# Fitting a helical minibinder to ribonuclease H

The starting design is a 90-residue helical minibinder that lays its first helix against a ribonuclease H from the fungal group Leotiomyceta. The target sequence may cover just one domain of that protein.

Target: MVYRMEIYVDGGCRGNGQPDAIGTAAAVFAGQYGGLEGFTKVLPQHPAPTNQRAEITAIIIALAHAIAKANGLDARNPRCVQWIYKWTQNGWTNAAGFEVANRDLVEQAVDLDGRLKELGTVRYTWIPRSENEVADRLCNEVMDNL

Starting binder: PSALPLLLFIAMLALQEQLPGNDKLMDELNDFSFRIEDIFDDLMAQGKTAEDFDAALQKMLDEVPEKDKKYHQIHIDVGVAEYERVKRAQ

Folding the sequences together gives this model.
């Protein structure tokens, strides 16, 4: 059994906290012989991008593509990039603003996590940034070319 | 099924932003989070309450240096909230 998926995620945000912040997310699937398959997304401007939102978006991308691969779907389908745009801004007031600012993305990740666990085992491990250079580089390259 | 591993991972990534270059503390938090997952599964299988779970995690916190307790407490809070959610769904 050699169908283990190793997925590296990273998110980055330039201008964090500014009106014109630019956020990107990357998920990199590592192949058996060192081949890499990268998926990226530029975060929408609303809600304003943050480092945290970029990181959670990277997890969402990874989970969505992992589910597609487990079901035999082509994970390069552009529709995966478009579905986050359908999430309209929430109408919440800022009384609990920090906690609700990322709740939308966390709920998406939890849903995808549950769906992937129906297909196989899922594990999450923190690694130092020095061991995650490919995903980090991919995020910066996307932002450099905007 | 529990979302605890994902929720602890998200908490780890959020703390990484606040603790740049402190890989030792991050590695200790990662280990602490795996222990939370183990205790979660064990106590849930025994039918223990969320209060019992919190008490077990607070004993683990006693072993953490005072300067680091606030970071570990964040992971405990995530664990207790998920424990309560899972118990409520039963």

At the binder's N-terminus, S2 makes a backbone hydrogen bond with the target's K117, and A3 rests on the target's V110. Helix 1 follows, pressing P5, L6, F9 and I10 against a mostly hydrophobic surface that includes the target's I56, I59, V106, V110 and Y124. Farther along, the binder's M12 and Q16, joined by D23 and M26 from helix 2, gather around the target's W126.

All structures and outcomes here are model predictions, and experiments might show something different. Each variant mutates the incumbent, the best binder so far, and is compared with it.

## The N-terminus and helices 1 and 2

What does L6W do near the start of helix 1? It is predicted to impair binding severely. The leucine nestles among the target's A109, V110, D113 and Y124, but with tryptophan no reliable pose emerges. The indole is probably too large for this site.

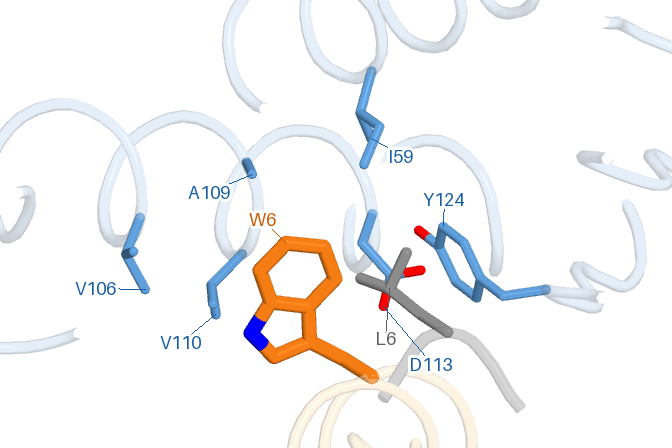
L6W near the target's A109, V110, D113 and Y124, with the old side chain in gray, the new one in orange and target residues in blue. Here and below, any dashes link polar atoms that lie close in one sampled model; the text goes by what most predictions agree on, which may be fewer bonds.

How does S2H+M12F+L13E fare? The combination is predicted to impair binding. H2 keeps the backbone bond to the target's K117, and F12 leans on the target's W126 as methionine did. E13, however, replaces a leucine that grazed the target's E55, I59 and W126, and puts a negative charge beside E55. The pose shifts. Repulsion is a plausible cause, though the three mutations cannot be separated.

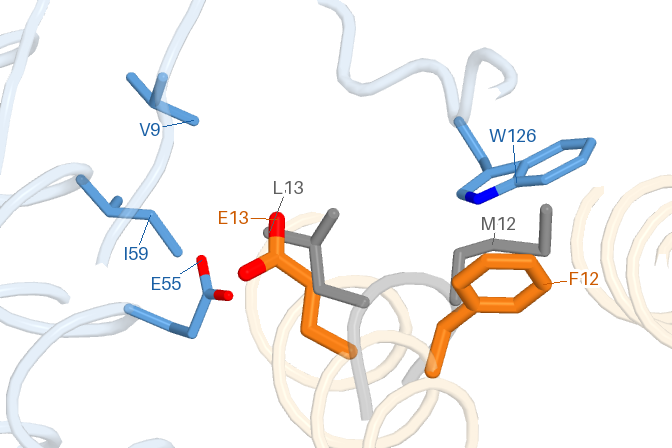
L13E and M12F with the target's V9, E55, I59 and W126.

What about N30Q, in helix 2? This mutation is predicted to improve binding. Asparagine only brushes the target's T125 and W126, whereas glutamine packs against both and hydrogen bonds to the W126 backbone. One extra methylene apparently brings the amide within reach. This variant becomes the incumbent.

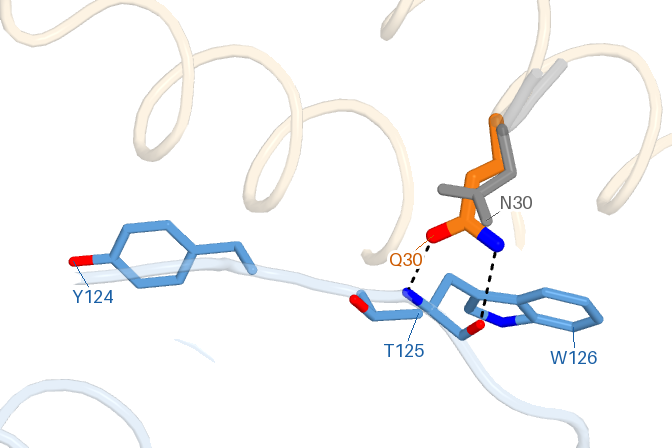
N30Q beside the target's Y124, T125 and W126.

What happens with S2H+D27K? Predicted binding improves, and both mutations are carried forward. The backbone bond from position 2 to the target's K117 is unchanged. In helix 2, the aspartate hardly reached the target's W126, while lysine lies against it. A long aliphatic stem suits an indole face, making D27K the likelier contributor, although neither mutation is tested alone.

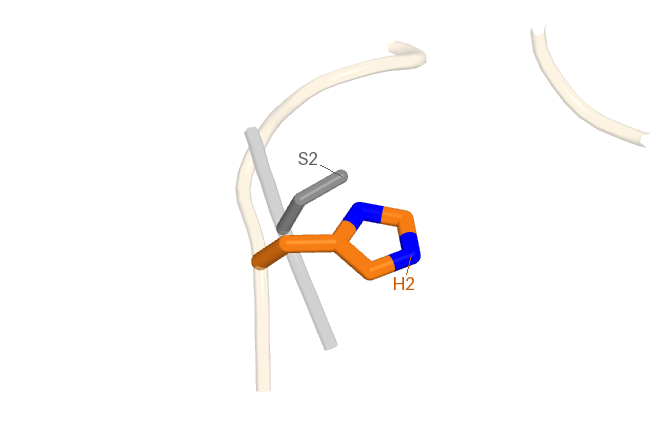
S2H, with no target residue near enough to be drawn.

Does A14F, midway along helix 1, make a difference? Binding is predicted to stay about the same, so the incumbent stands. Alanine just touches the target's Q52, while phenylalanine covers Q52, I56 and G97. More contact does not automatically make a better design.

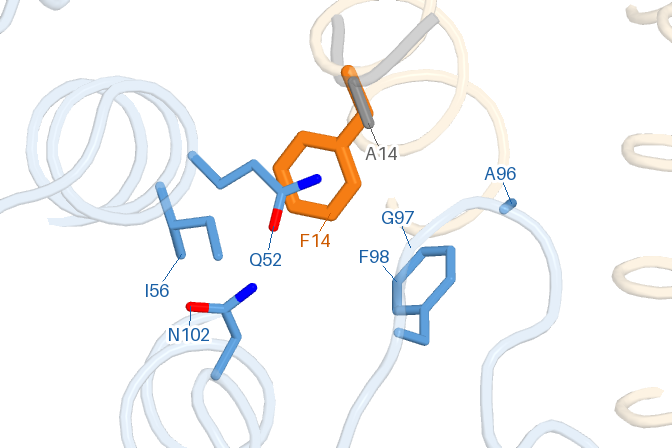
A14F among the target's Q52, I56, A96, G97, F98 and N102.

## Helix 4 and the hydrophobic face of helix 1

What comes of H75F, in helix 4? It is predicted to impair binding. Neither side chain holds a contact with the target, yet the pose moves and the binder's A14 meets the target's F98. The contacts do not explain the loss.

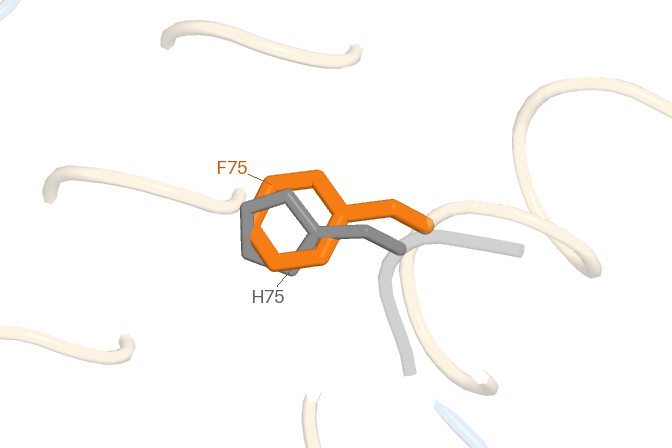
H75F, with no target residue within drawing range.

How does helix 1 take F9M? The swap is predicted to impair binding. Phenylalanine packs against the target's I59, Y124 and T125. Methionine keeps the last two and adds W126, but loses I59. A broad, rigid ring seems to span this patch better than a flexible chain.

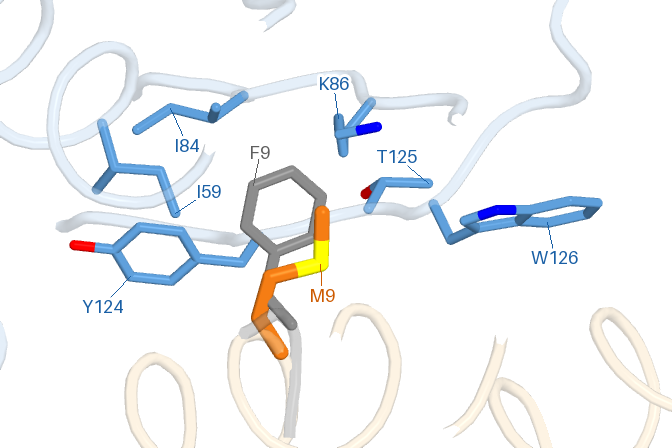
F9M with the target's I59, Y124, T125 and W126.

Does R88L matter, near the C-terminus? Predicted binding hardly moves. Neither arginine nor leucine engages the target steadily, so removing the charge has little to act on.

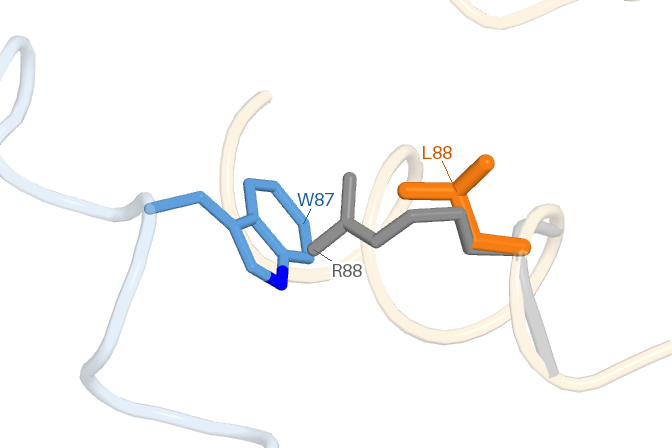
R88L near the target's W87, with the old binder overlaid on the new pose.

And L6Y? It is predicted to impair binding sharply. Leucine's fit against the target's A109, V110, D113 and Y124 gives way to a complex that cannot be placed with confidence. As with tryptophan, an aromatic ring looks too bulky here.

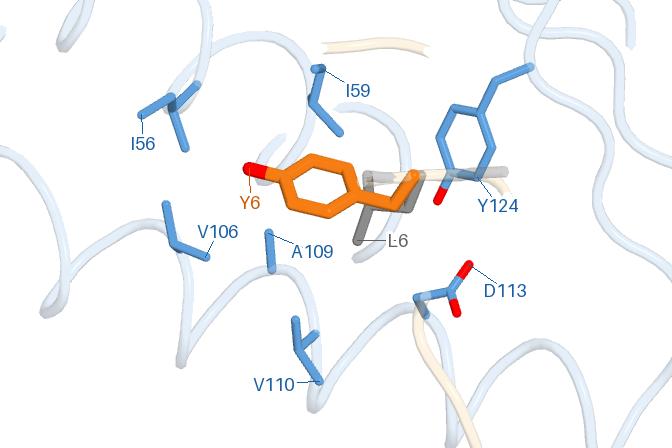
L6Y among the target's I59, A109, V110, D113 and Y124.

Where does L7Y+I10K+R85T lead? Together they are predicted to impair binding heavily. Y7 packs on the target's V110, which leucine only skimmed, and the binder's position 85 stays clear of the target. K10 retains the target's V106 but loses I56. The pose shifts, and the binder's L6 slips off the target's D113. A charge on this hydrophobic face is the natural suspect, but is not tested alone.

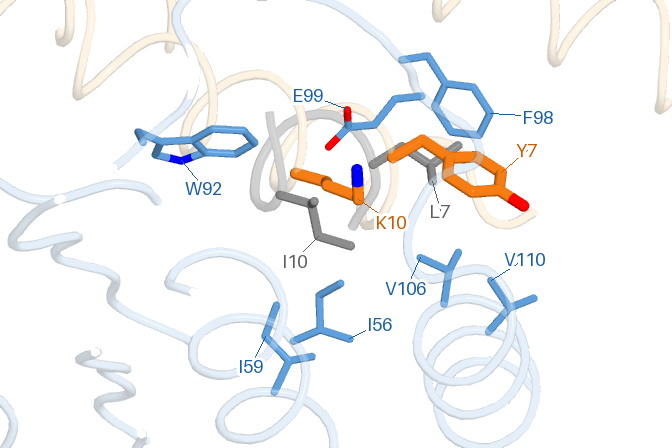
I10K and L7Y with the target's I56, F98, V106 and V110.

What is the effect of I10Y+R85N? This pair, too, is predicted to impair binding greatly. Y10 keeps isoleucine's contacts with the target's I56 and V106, adds F98 and hydrogen bonds to N102. The binder's N85 makes faint contact with the target's W87. These gains do not account for the loss, though both variants at position 10 hint that a compact, nonpolar side chain fits best.

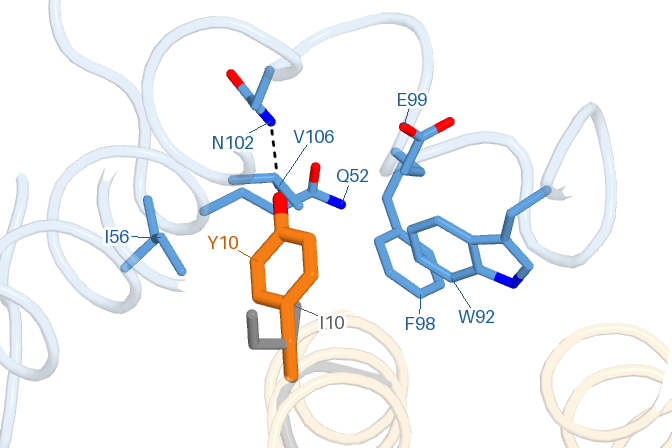
I10Y with the target's I56, F98, N102 and V106.

How does L6T+Q16M turn out? The prediction is a large loss of binding. T6 hydrogen bonds to the target's D113 and Y124 but no longer reaches V110. M16 gives up glutamine's hydrogen bond to the target's W126 and most of its packing, and the pose changes. Either mutation could be responsible, and the new polar contacts do not compensate.

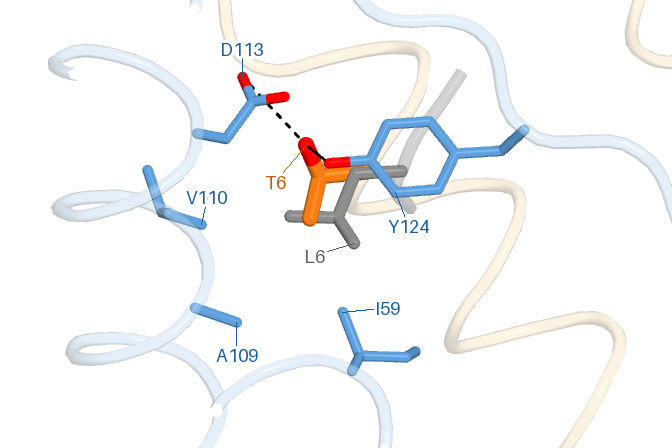
L6T beside the target's A109, V110, D113 and Y124.

## The flanks of helix 1 and its neighboring helices

What does A14G change? Very little, as far as predicted binding goes. Alanine's light touch on the target's Q52 becomes equally faint contact with Q52, E55 and T93 through A95. With glycine and phenylalanine both neutral alone, this position appears tolerant.

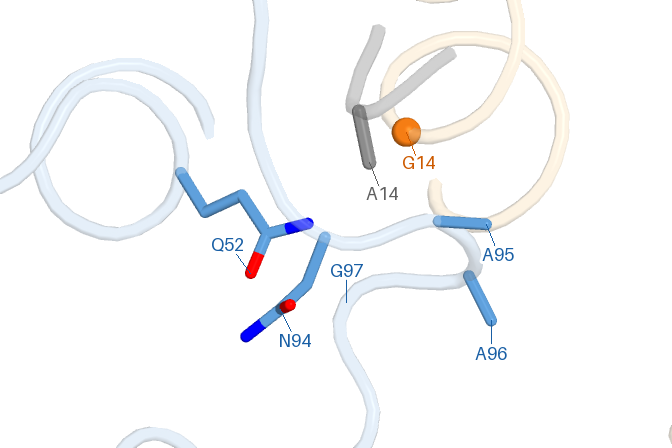
A14G near the target's Q52, N94 and A95.

How about P5M, at the head of helix 1? It is predicted to leave binding much as it was. Proline packs on the target's Y124 and methionine scarcely does, which suggests this contact contributes little.

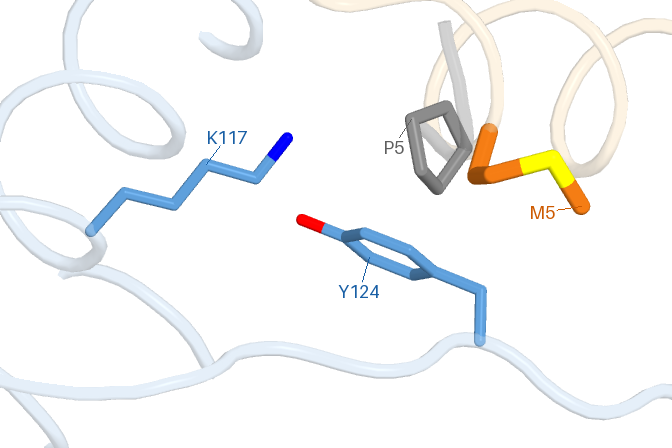
P5M with the target's K117 and Y124.

What follows from L7V+K27H+V78E? The trio is predicted to impair binding. V7 loses leucine's slight contact with the target's V106 and V110, while H27 still packs on the target's W126. In helix 4, E78 newly meets the target's F98, and elsewhere the binder's Q16 bonds to the backbone of the target's W87. A carboxylate against a phenyl ring may be costly, but no mutation is isolated.

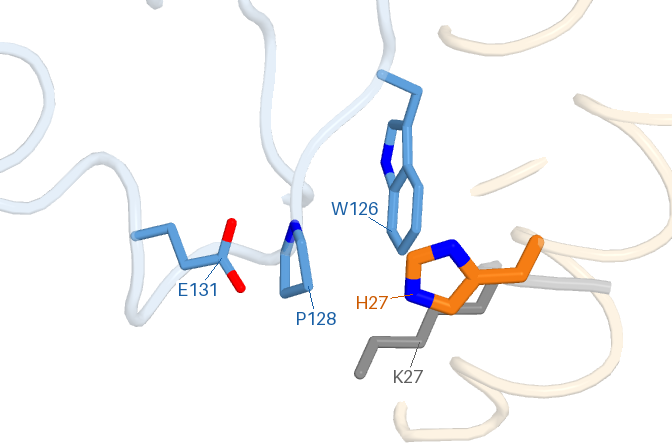
K27H beside the target's W126, P128 and E131.

What does A3R+L7H+V78A bring? It is predicted to impair binding by a wide margin. R3 stays on the target's V110, H7 trades light hydrophobic contact for a hydrogen bond to the target's E99, and position 78 remains out of touch. The pose shifts, bringing the binder's A14 onto the target's A95 and F98. Polar groups may unsettle this end of helix 1, though the cause is uncertain.

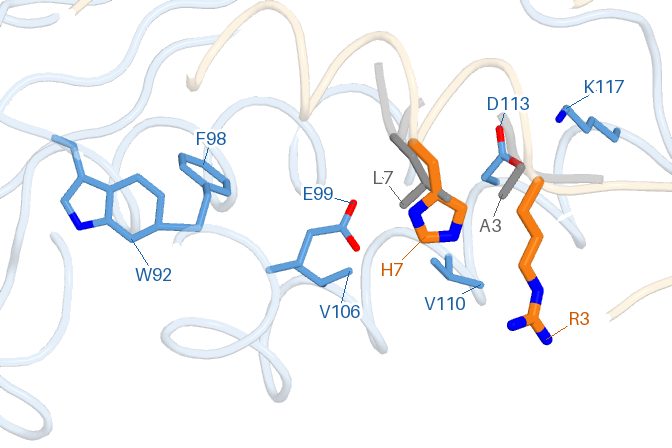
A3R and L7H with the target's F98, E99, V106 and V110.

Does R88F have an effect? No appreciable change in binding is predicted. Like arginine and leucine, phenylalanine finds no lasting partner on the target.

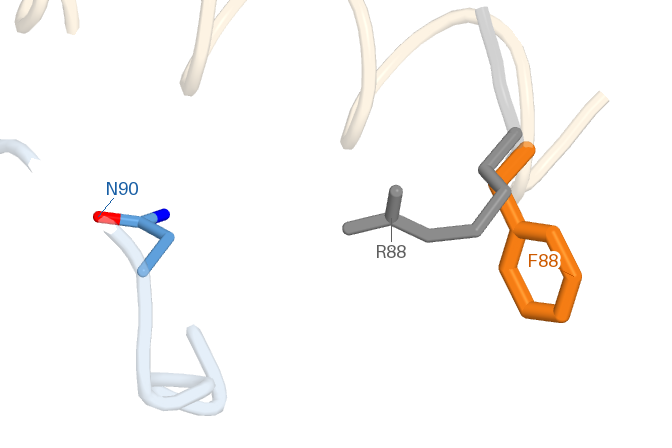
R88F near the target's N90.

What about E17D, late in helix 1? Predicted binding is essentially unchanged. The glutamate rests on the target's N51, and the shorter aspartate on the target's W92. The charge is conserved, and the exchange of partners seems to be an even one.

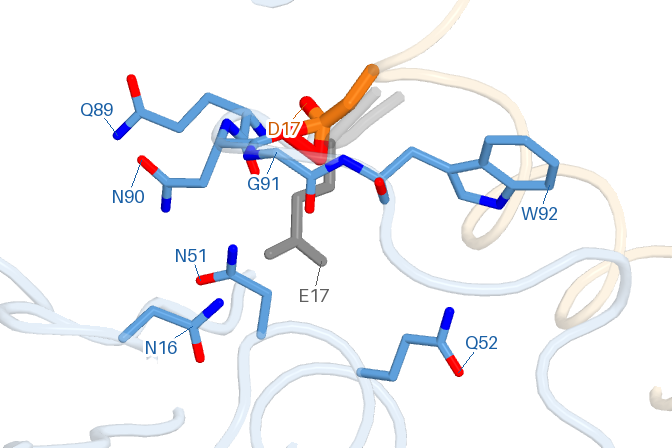
E17D with the target's N51, Q52 and W92.

How does A14F+L29I+M44R perform? It is predicted to improve binding and becomes the incumbent. Where alanine grazed the target's Q52, F14 covers Q52, I56, A96 and G97. Positions 29 and 44, in helix 2, make no steady contact before or after, but the binder's L13 now packs on the target's I59, and its A81 on the target's W92. Since A14F alone was neutral, the other mutations may help indirectly, perhaps by adjusting how the helices sit.

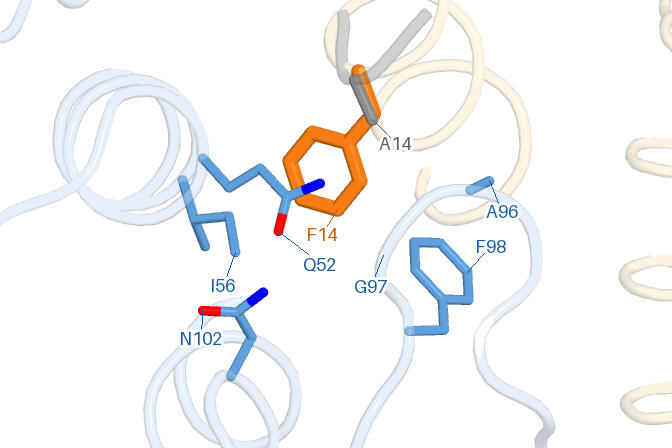
A14F against the target's Q52, I56, A96, G97 and F98.

## The whole interface

That variant is the best overall, carrying S2H+A14F+D27K+L29I+N30Q+M44R. It is predicted to bind far better than the starting design, with a confidently modelled interface.

Final binder: PHALPLLLFIAMLFLQEQLPGNDKLMKEIQDFSFRIEDIFDDLRAQGKTAEDFDAALQKMLDEVPEKDKKYHQIHIDVGVAEYERVKRAQ

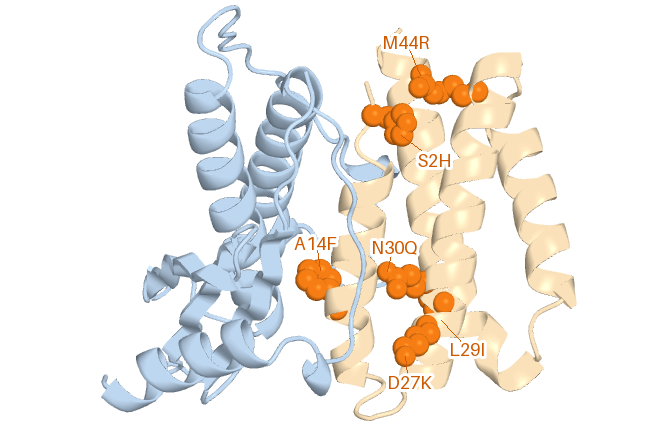
The final complex, with the target in pale blue, the binder in pale orange and side chains that differ from the start as orange spheres.

The predictions favor a closely fitted hydrophobic face on helix 1. That means leucine at position 6, against the target's A109, V110, D113 and Y124, and phenylalanine at 9, bridging the target's I59 and Y124. With less certainty, they favor keeping the binder's L7, I10 and L13 aliphatic. In the final complex, the binder's L7 and V78 both meet the target's W92 and F98.

Around the target's W126, they favor side chains with reach: glutamine at binder position 30 for the backbone hydrogen bond, and probably lysine at 27 and the original glutamine at 16. Positions 5, 14, 17 and 88 tolerate the single mutations tried, with F14 part of a predicted gain only alongside other changes.

The clearest things to avoid are large aromatics at position 6, methionine at 9 and phenylalanine at 75. Combined mutations also argue against an acid at 13 beside the target's E55, and against trading the hydrophobic packing of helix 1 for charges or new hydrogen bonds.